The target was a DUF2288 domain-containing protein from Cyanobacteriota.

Target sequence: MSDFKAQLKEQLAEVDWKDLIPHAQRDALIIVHPQLDLIEVGCAIALDDTFLVQNWISEQLIKKPSSEELSNWNEEPEIKFKTLIVQPFVIASVIPSI

Starting minibinder sequence: SLFIILYISLDSLRNDVKSLKKHLPTEKEIEFYKFGLKNHKREFKEMFGGDGDDDDEIKEKKKEFKKLLKEAEKLIKKKEKELEKANQ

Modelled complex:
Amino acid sequence: MSDFKAQLKEQLAEVDWKDLIPHAQRDALIIVHPQLDLIEVGCAIALDDTFLVQNWISEQLIKKPSSEELSNWNEEPEIKFKTLIVQPFVIASVIPSI
Amino acid sequence: SLFIILYISLDSLRNDVKSLKKHLPTEKEIEFYKFGLKNHKREFKEMFGGDGDDDDEIKEKKKEFKKLLKEAEKLIKKKEKELEKANQ
């Protein structure tokens, strides 16, 4: 368990929207609300914690990108995301500009 | 797992239908809705292309997904026509 979290922490990266576009195009991008810890979300998905994931979905804290978000991010070349690969998904959350 | 994929995809489709009912999308947004519908149809085929050996919960989710796909397709066509009329 702790070794797996450490592996995910090593994968954590900061990217621009352009780096996430291919993952959105293959329908594999999941947007995580900034209030959630991306590592904790990655662990829950990898461990198939369906109860926890269902709760986050119902609260709209994890979701696929909306049409409005995709449109807006295409116009924001400097927006930054922290991201993590949890196959088959890539999960990402917006990094606030301040 | 298949359960997490199903739940996220179903939620996404629910949200698309809900948004399409509430607002007239922009021309840019309608293209993203069309792209999303294509993805949802592919996901449905990949997840449910087999027979009906699924348990009762999966069968219920499959029925909802199929219903929402049909509804989303109808709504997108309706909204496209409304956009064309509004641009005249």

Every outcome here reflects a computed score for a predicted structure, and none comes from a measured affinity.

## Round 1: I5→E

Swapping I5→E in the binder's first helix made predicted binding much stronger. Isoleucine had rested against the target's F89, and glutamate kept that contact while adding a negative charge. On the second helix, binder K28 gained a salt bridge to target E75. That bridge may have contributed, since the local contacts did not explain so large a gain. The E5 variant became the working design.

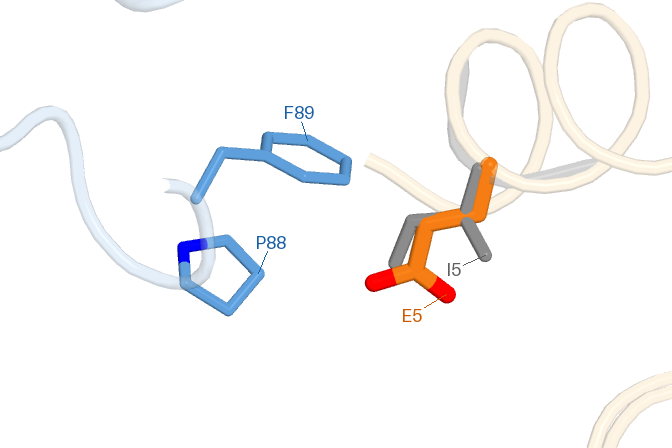
I5→E beside target P88 and F89, with the old side chain in gray, the new one in orange and target residues in blue. Dashes in these pictures mark polar contacts in a single prediction; the text goes by what most predictions agree on, which may be fewer bonds.

## Round 2: D11→A

With D11→A, also in the first helix, the binder scored far below the working design. Aspartate had lain against target I57 and hydrogen-bonded to target Q60. Alanine's methyl group cannot form that bond, a plausible cause of the drop, although the variant's pose was too uncertain to show what replaced those contacts. D11 stayed.

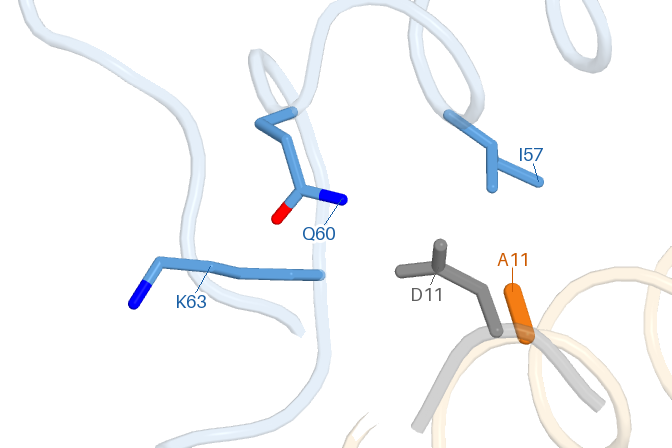
D11→A with target I57, Q60 and K63.

## Round 3: F32→N

Predicted affinity was higher after F32→N in the binder's second helix. Phenylalanine had covered target S67, L70 and S71. Asparagine still touched S67 and L70 and added a hydrogen bond to the S67 backbone, while the backbone of binder E29 also bonded to S67. This partly polar patch appeared to suit a small amide better than an aromatic ring. N32 was carried forward.

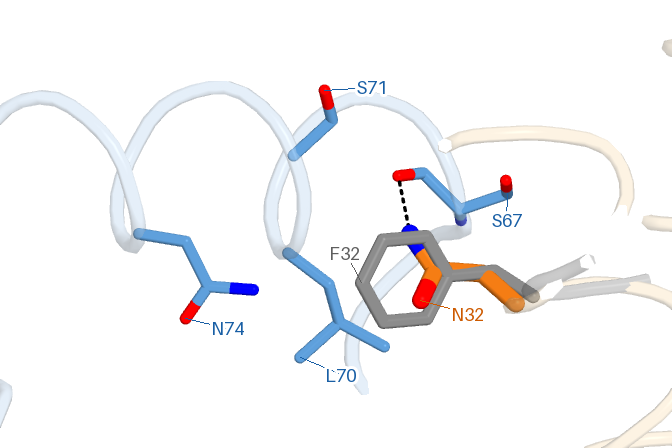
F32→N near target S67, L70, S71 and N74.

## Round 4: F3→R

The first-helix swap F3→R left predicted binding about the same. Arginine leaned on target T50, as phenylalanine had. Binder I4 also reached T50, but binder S1 lost its contact with target D48, and binder I8 parted from target I62 and K63. These changes may have offset one another, and the working design kept F3.

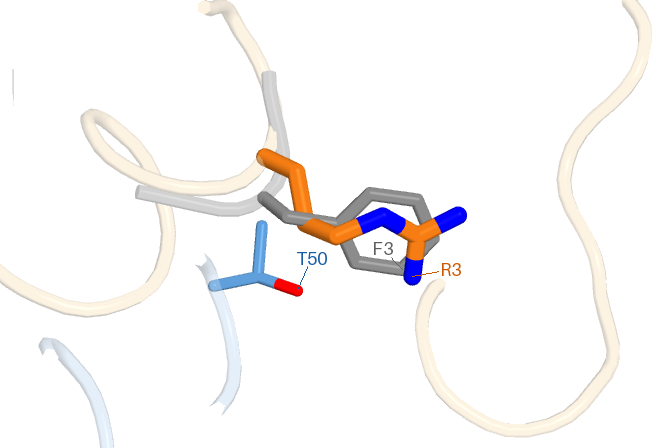
F3→R next to target T50.

## Round 5: F35→H

In the binder's second helix, F35→H was predicted to be harmless but brought no gain. Phenylalanine had sat against target Q25, whereas the smaller, more polar histidine only grazed it. That contact therefore seemed to contribute little. The swap was not adopted.

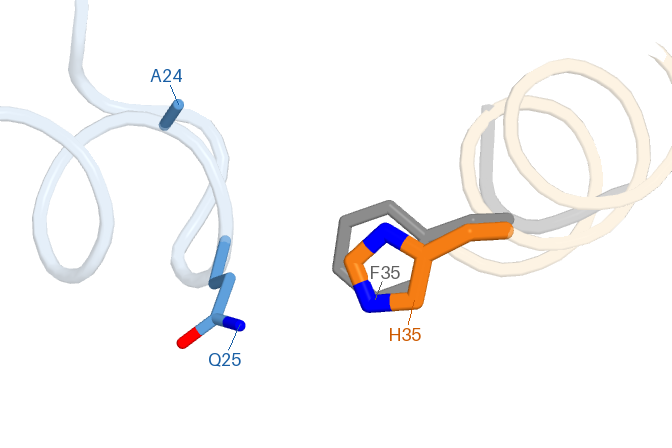
F35→H with target A24 and Q25.

## Round 6: Y33→S

Predicted binding was much weaker with Y33→S in the binder's second helix. In the working design, tyrosine lay against target S67 and hydrogen-bonded to target E68; serine merely brushed S67. The backbone bond from binder E29 to S67 also disappeared, as did binder I8's contacts with target I62 and K63. A hydroxyl was apparently of little use without the ring's reach and surface. Y33 was retained.

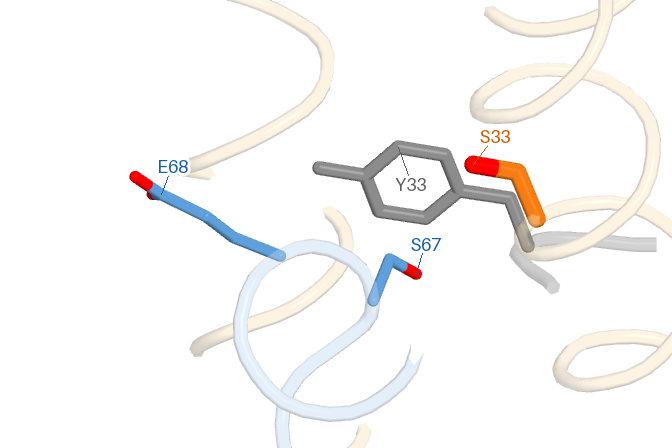
Y33→S beside target S67 and E68.

## Round 7: R42→K

The binder carrying R42→K in its second helix scored about level with the working design. Arginine had formed a salt bridge with target D27, while the shorter lysine found no lasting partner despite having the same charge. The result suggested that this bridge was not a major support. R42 remained.

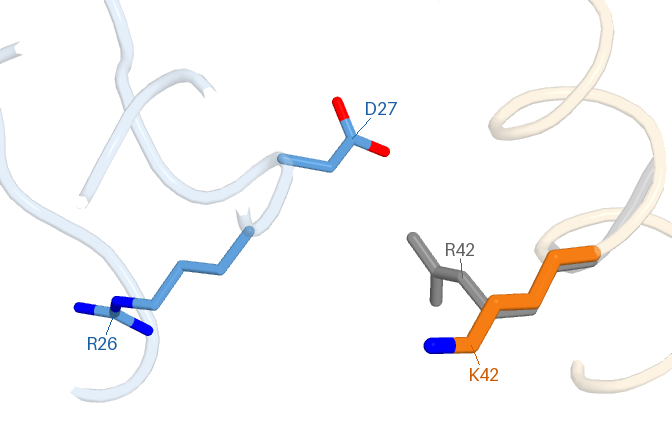
R42→K near target R26 and D27.

## Round 8: Y33→L

Swapping the binder's Y33→L lowered predicted affinity. Leucine preserved the contact with target S67 but could not hydrogen-bond to target E68. Binder E29 lost its backbone bond to S67, and binder S1 lost its packing against target D48. The penalty was milder than with serine, perhaps because leucine replaced some of the ring's bulk. The working design was unchanged.

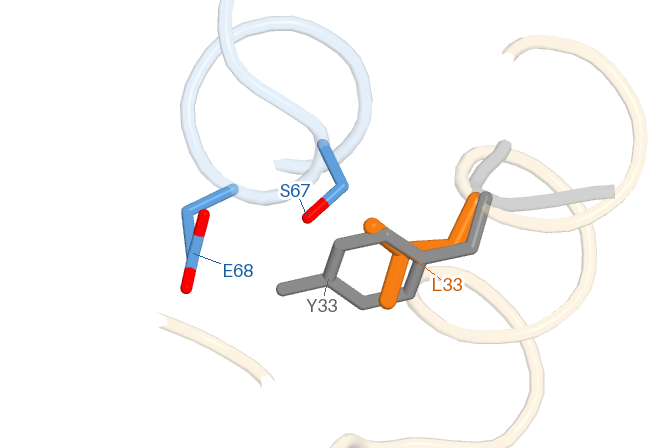
Y33→L with target S67 and E68.

## Round 9: S12→Q

S12→Q, in the binder's first helix, was predicted to be very harmful. Glutamine kept serine's contact with target K64 and added a hydrogen bond to the backbone of target P65. Binder N32 also gained a bond to target S71, while binder S1 drew back from target D48. These contacts did not account for the large loss, though the longer side chain may have been hard to accommodate. S12 stayed.

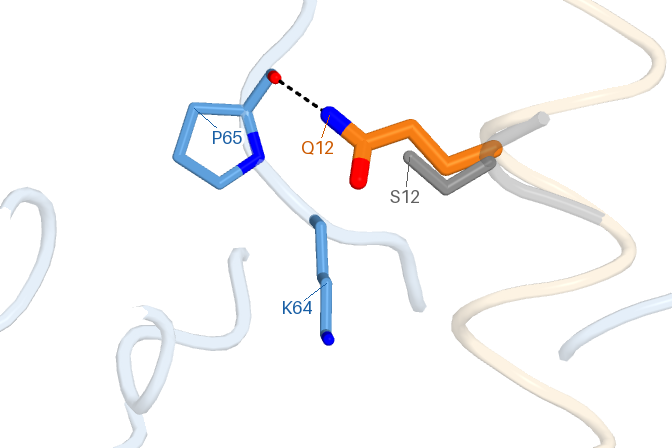
S12→Q next to target K64 and P65.

## Round 10: L2→F

With L2→F at the start of its first helix, the binder scored above the working design. Neither side chain made a persistent contact with the target, but binder I4 now rested against target T50. Any benefit was probably indirect, perhaps a small adjustment in how the helix end sat. F2 joined E5 and N32 in the working design.

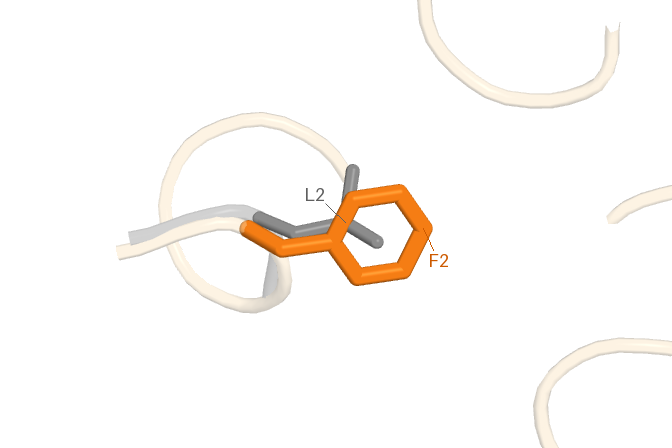
L2→F, with no target residue close enough to be drawn.

## Round 11: D54→F

Predicted affinity hardly moved after D54→F in a binder loop. Neither aspartate nor phenylalanine engaged the target consistently, which fitted a position away from the interface. Binder I4 lost its contact with target T50 and binder Y33 its bond to target E68, without an evident cost. D54 was kept.

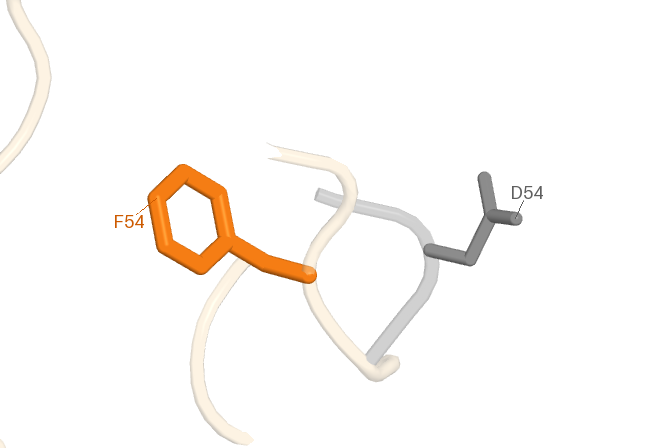
D54→F, with the old binder laid onto the new pose and no target residue near enough to be drawn.

## Round 12: E5→I

E5→I, which restored the binder's starting residue, weakened predicted binding. By this stage glutamate only skimmed target P88 and F89. Isoleucine settled against F89, but binder I4 lost touch with target T50. The direction agreed with round 1, so hydrophobic packing here seemed to offer no net advantage, though the reason glutamate did better remained unclear. E5 stayed.

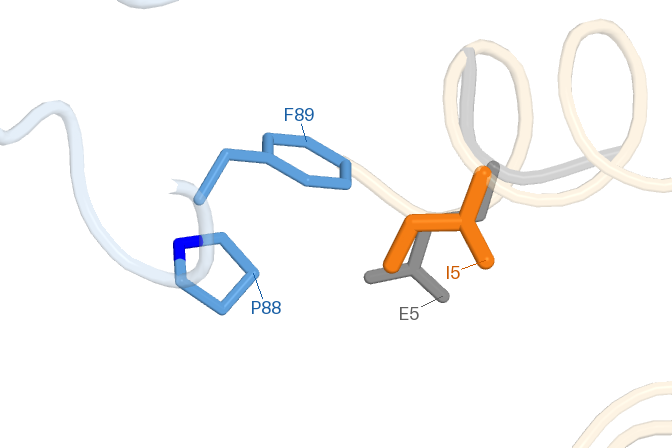
E5→I beside target P88 and F89.

## Round 13: S1→R

At the binder's N-terminus, S1→R scored below the working design. Serine had made only glancing contact with target D48. Arginine hydrogen-bonded to D48 through backbone, but no salt bridge appeared despite their opposite charges. The contacts left the decline unexplained, and the swap was dropped.

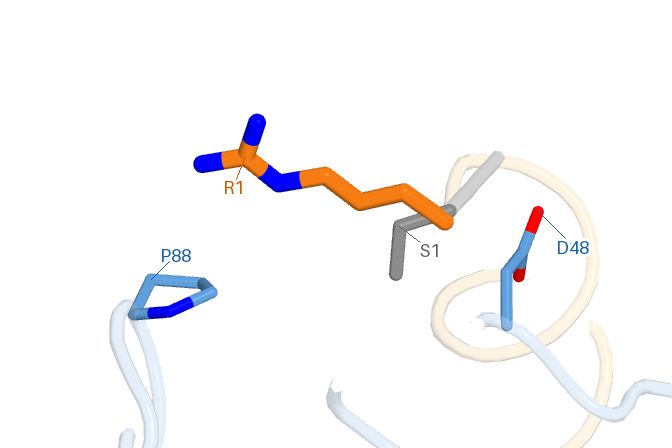
S1→R near target D48 and P88.

## Round 14: I4→N

Predicted affinity was far lower after I4→N in the binder's first helix. Isoleucine had nestled among target D48, T50 and V53. Asparagine hydrogen-bonded to D48 and still touched V53, but no longer reached T50. The new bond apparently could not repay the loss of nonpolar surface, in part perhaps because an amide gives up bonds to water on entering an interface. I4 was retained.

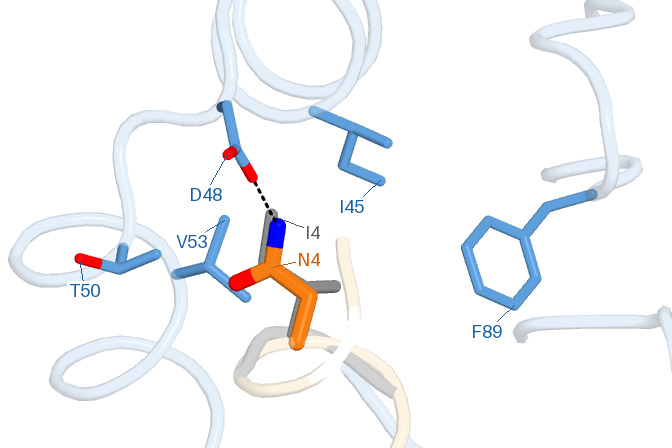
I4→N among target I45, D48, T50, V53 and F89.

## Round 15: S12→F

The binder swap S12→F made predicted binding much weaker. Serine had touched only target K64, whereas phenylalanine also pressed on target D27, A28 and I30, and the pose shifted. Binder I4, E5 and Y7 gained contacts with target I45, P88 and T50, respectively. However, binder I8 came away from target I57 and K64, and binder D11 lost its bond to target Q60. Together with the glutamine result, this suggested that position 12 had little room for bulk. S12 remained.

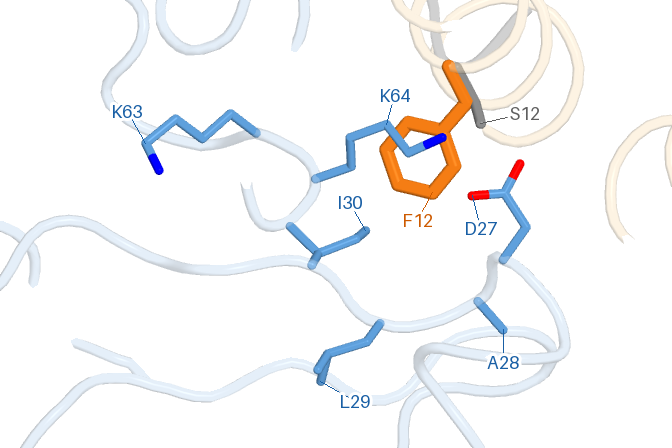
S12→F near target D27, A28, I30 and K64, with the old binder laid onto the new pose.

## Round 16: Y33→T

With Y33→T, the binder scored far below the working design. Threonine scarcely reached target S67 and lacked tyrosine's bond to target E68. Binder E29 again lost its backbone bond to S67, and a new bond from binder Y7 to target Q54 did not compensate. Like serine, threonine seemed too short to stand in for the ring, and Y33 stayed.

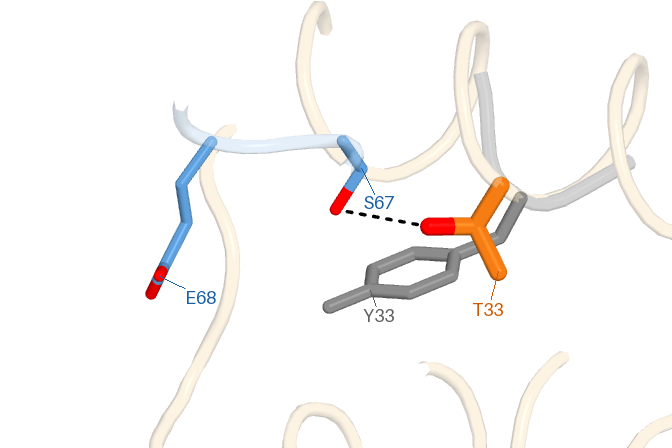
Y33→T next to target S67 and E68.

## Round 17: N15→S

In the binder's first helix, N15→S was predicted to be strongly harmful. Asparagine had hydrogen-bonded to target Q60, while the shorter serine held no stable contact with the target. Alongside D11→A, this pointed to Q60 as an important polar anchor. The working design kept N15.

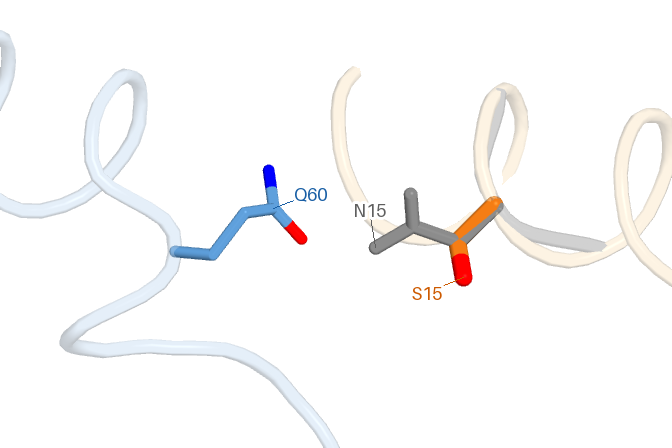
N15→S beside target Q60.

## The final design and the target's preferences

The best design overall combined L2→F, I5→E and F32→N. It scored far above the starting binder, and its interface was predicted with confidence.

Final sequence: SFFIELYISLDSLRNDVKSLKKHLPTEKEIENYKFGLKNHKREFKEMFGGDGDDDDEIKEKKKEFKKLLKEAEKLIKKKEKELEKANQ

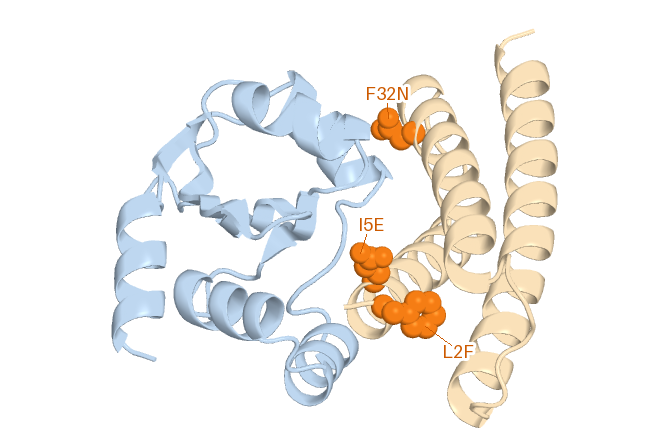
The final complex, with the target in pale blue, the binder in pale orange and side chains that differ from the start as orange spheres.

On the binder's first helix, the predictions favored hydrophobic I4 against target D48, T50 and V53, a small serine at position 12 beside target K64, and polar D11 and N15 within hydrogen-bonding reach of target Q60. Binder I8 lay against target I57, I62, K63 and K64 but was never varied. Glutamate was preferred to isoleucine at binder position 5, and phenylalanine to leucine at position 2, possibly for indirect reasons.

On the second helix, the predictions favored an amide at position 32 that could bond to the backbone of target S67, and tyrosine at position 33, whose ring covered that same serine. Binder positions 3, 35, 42 and 54 each tolerated the swap tried there.

The changes to avoid, by these predictions, were making binder position 4 polar, enlarging position 12, shortening the side chains at 11, 15 or 33, and placing arginine at position 1. An added hydrogen bond did not guarantee stronger predicted binding, and this target seemed to reward one only when the side chain also suited the size and polarity of its site.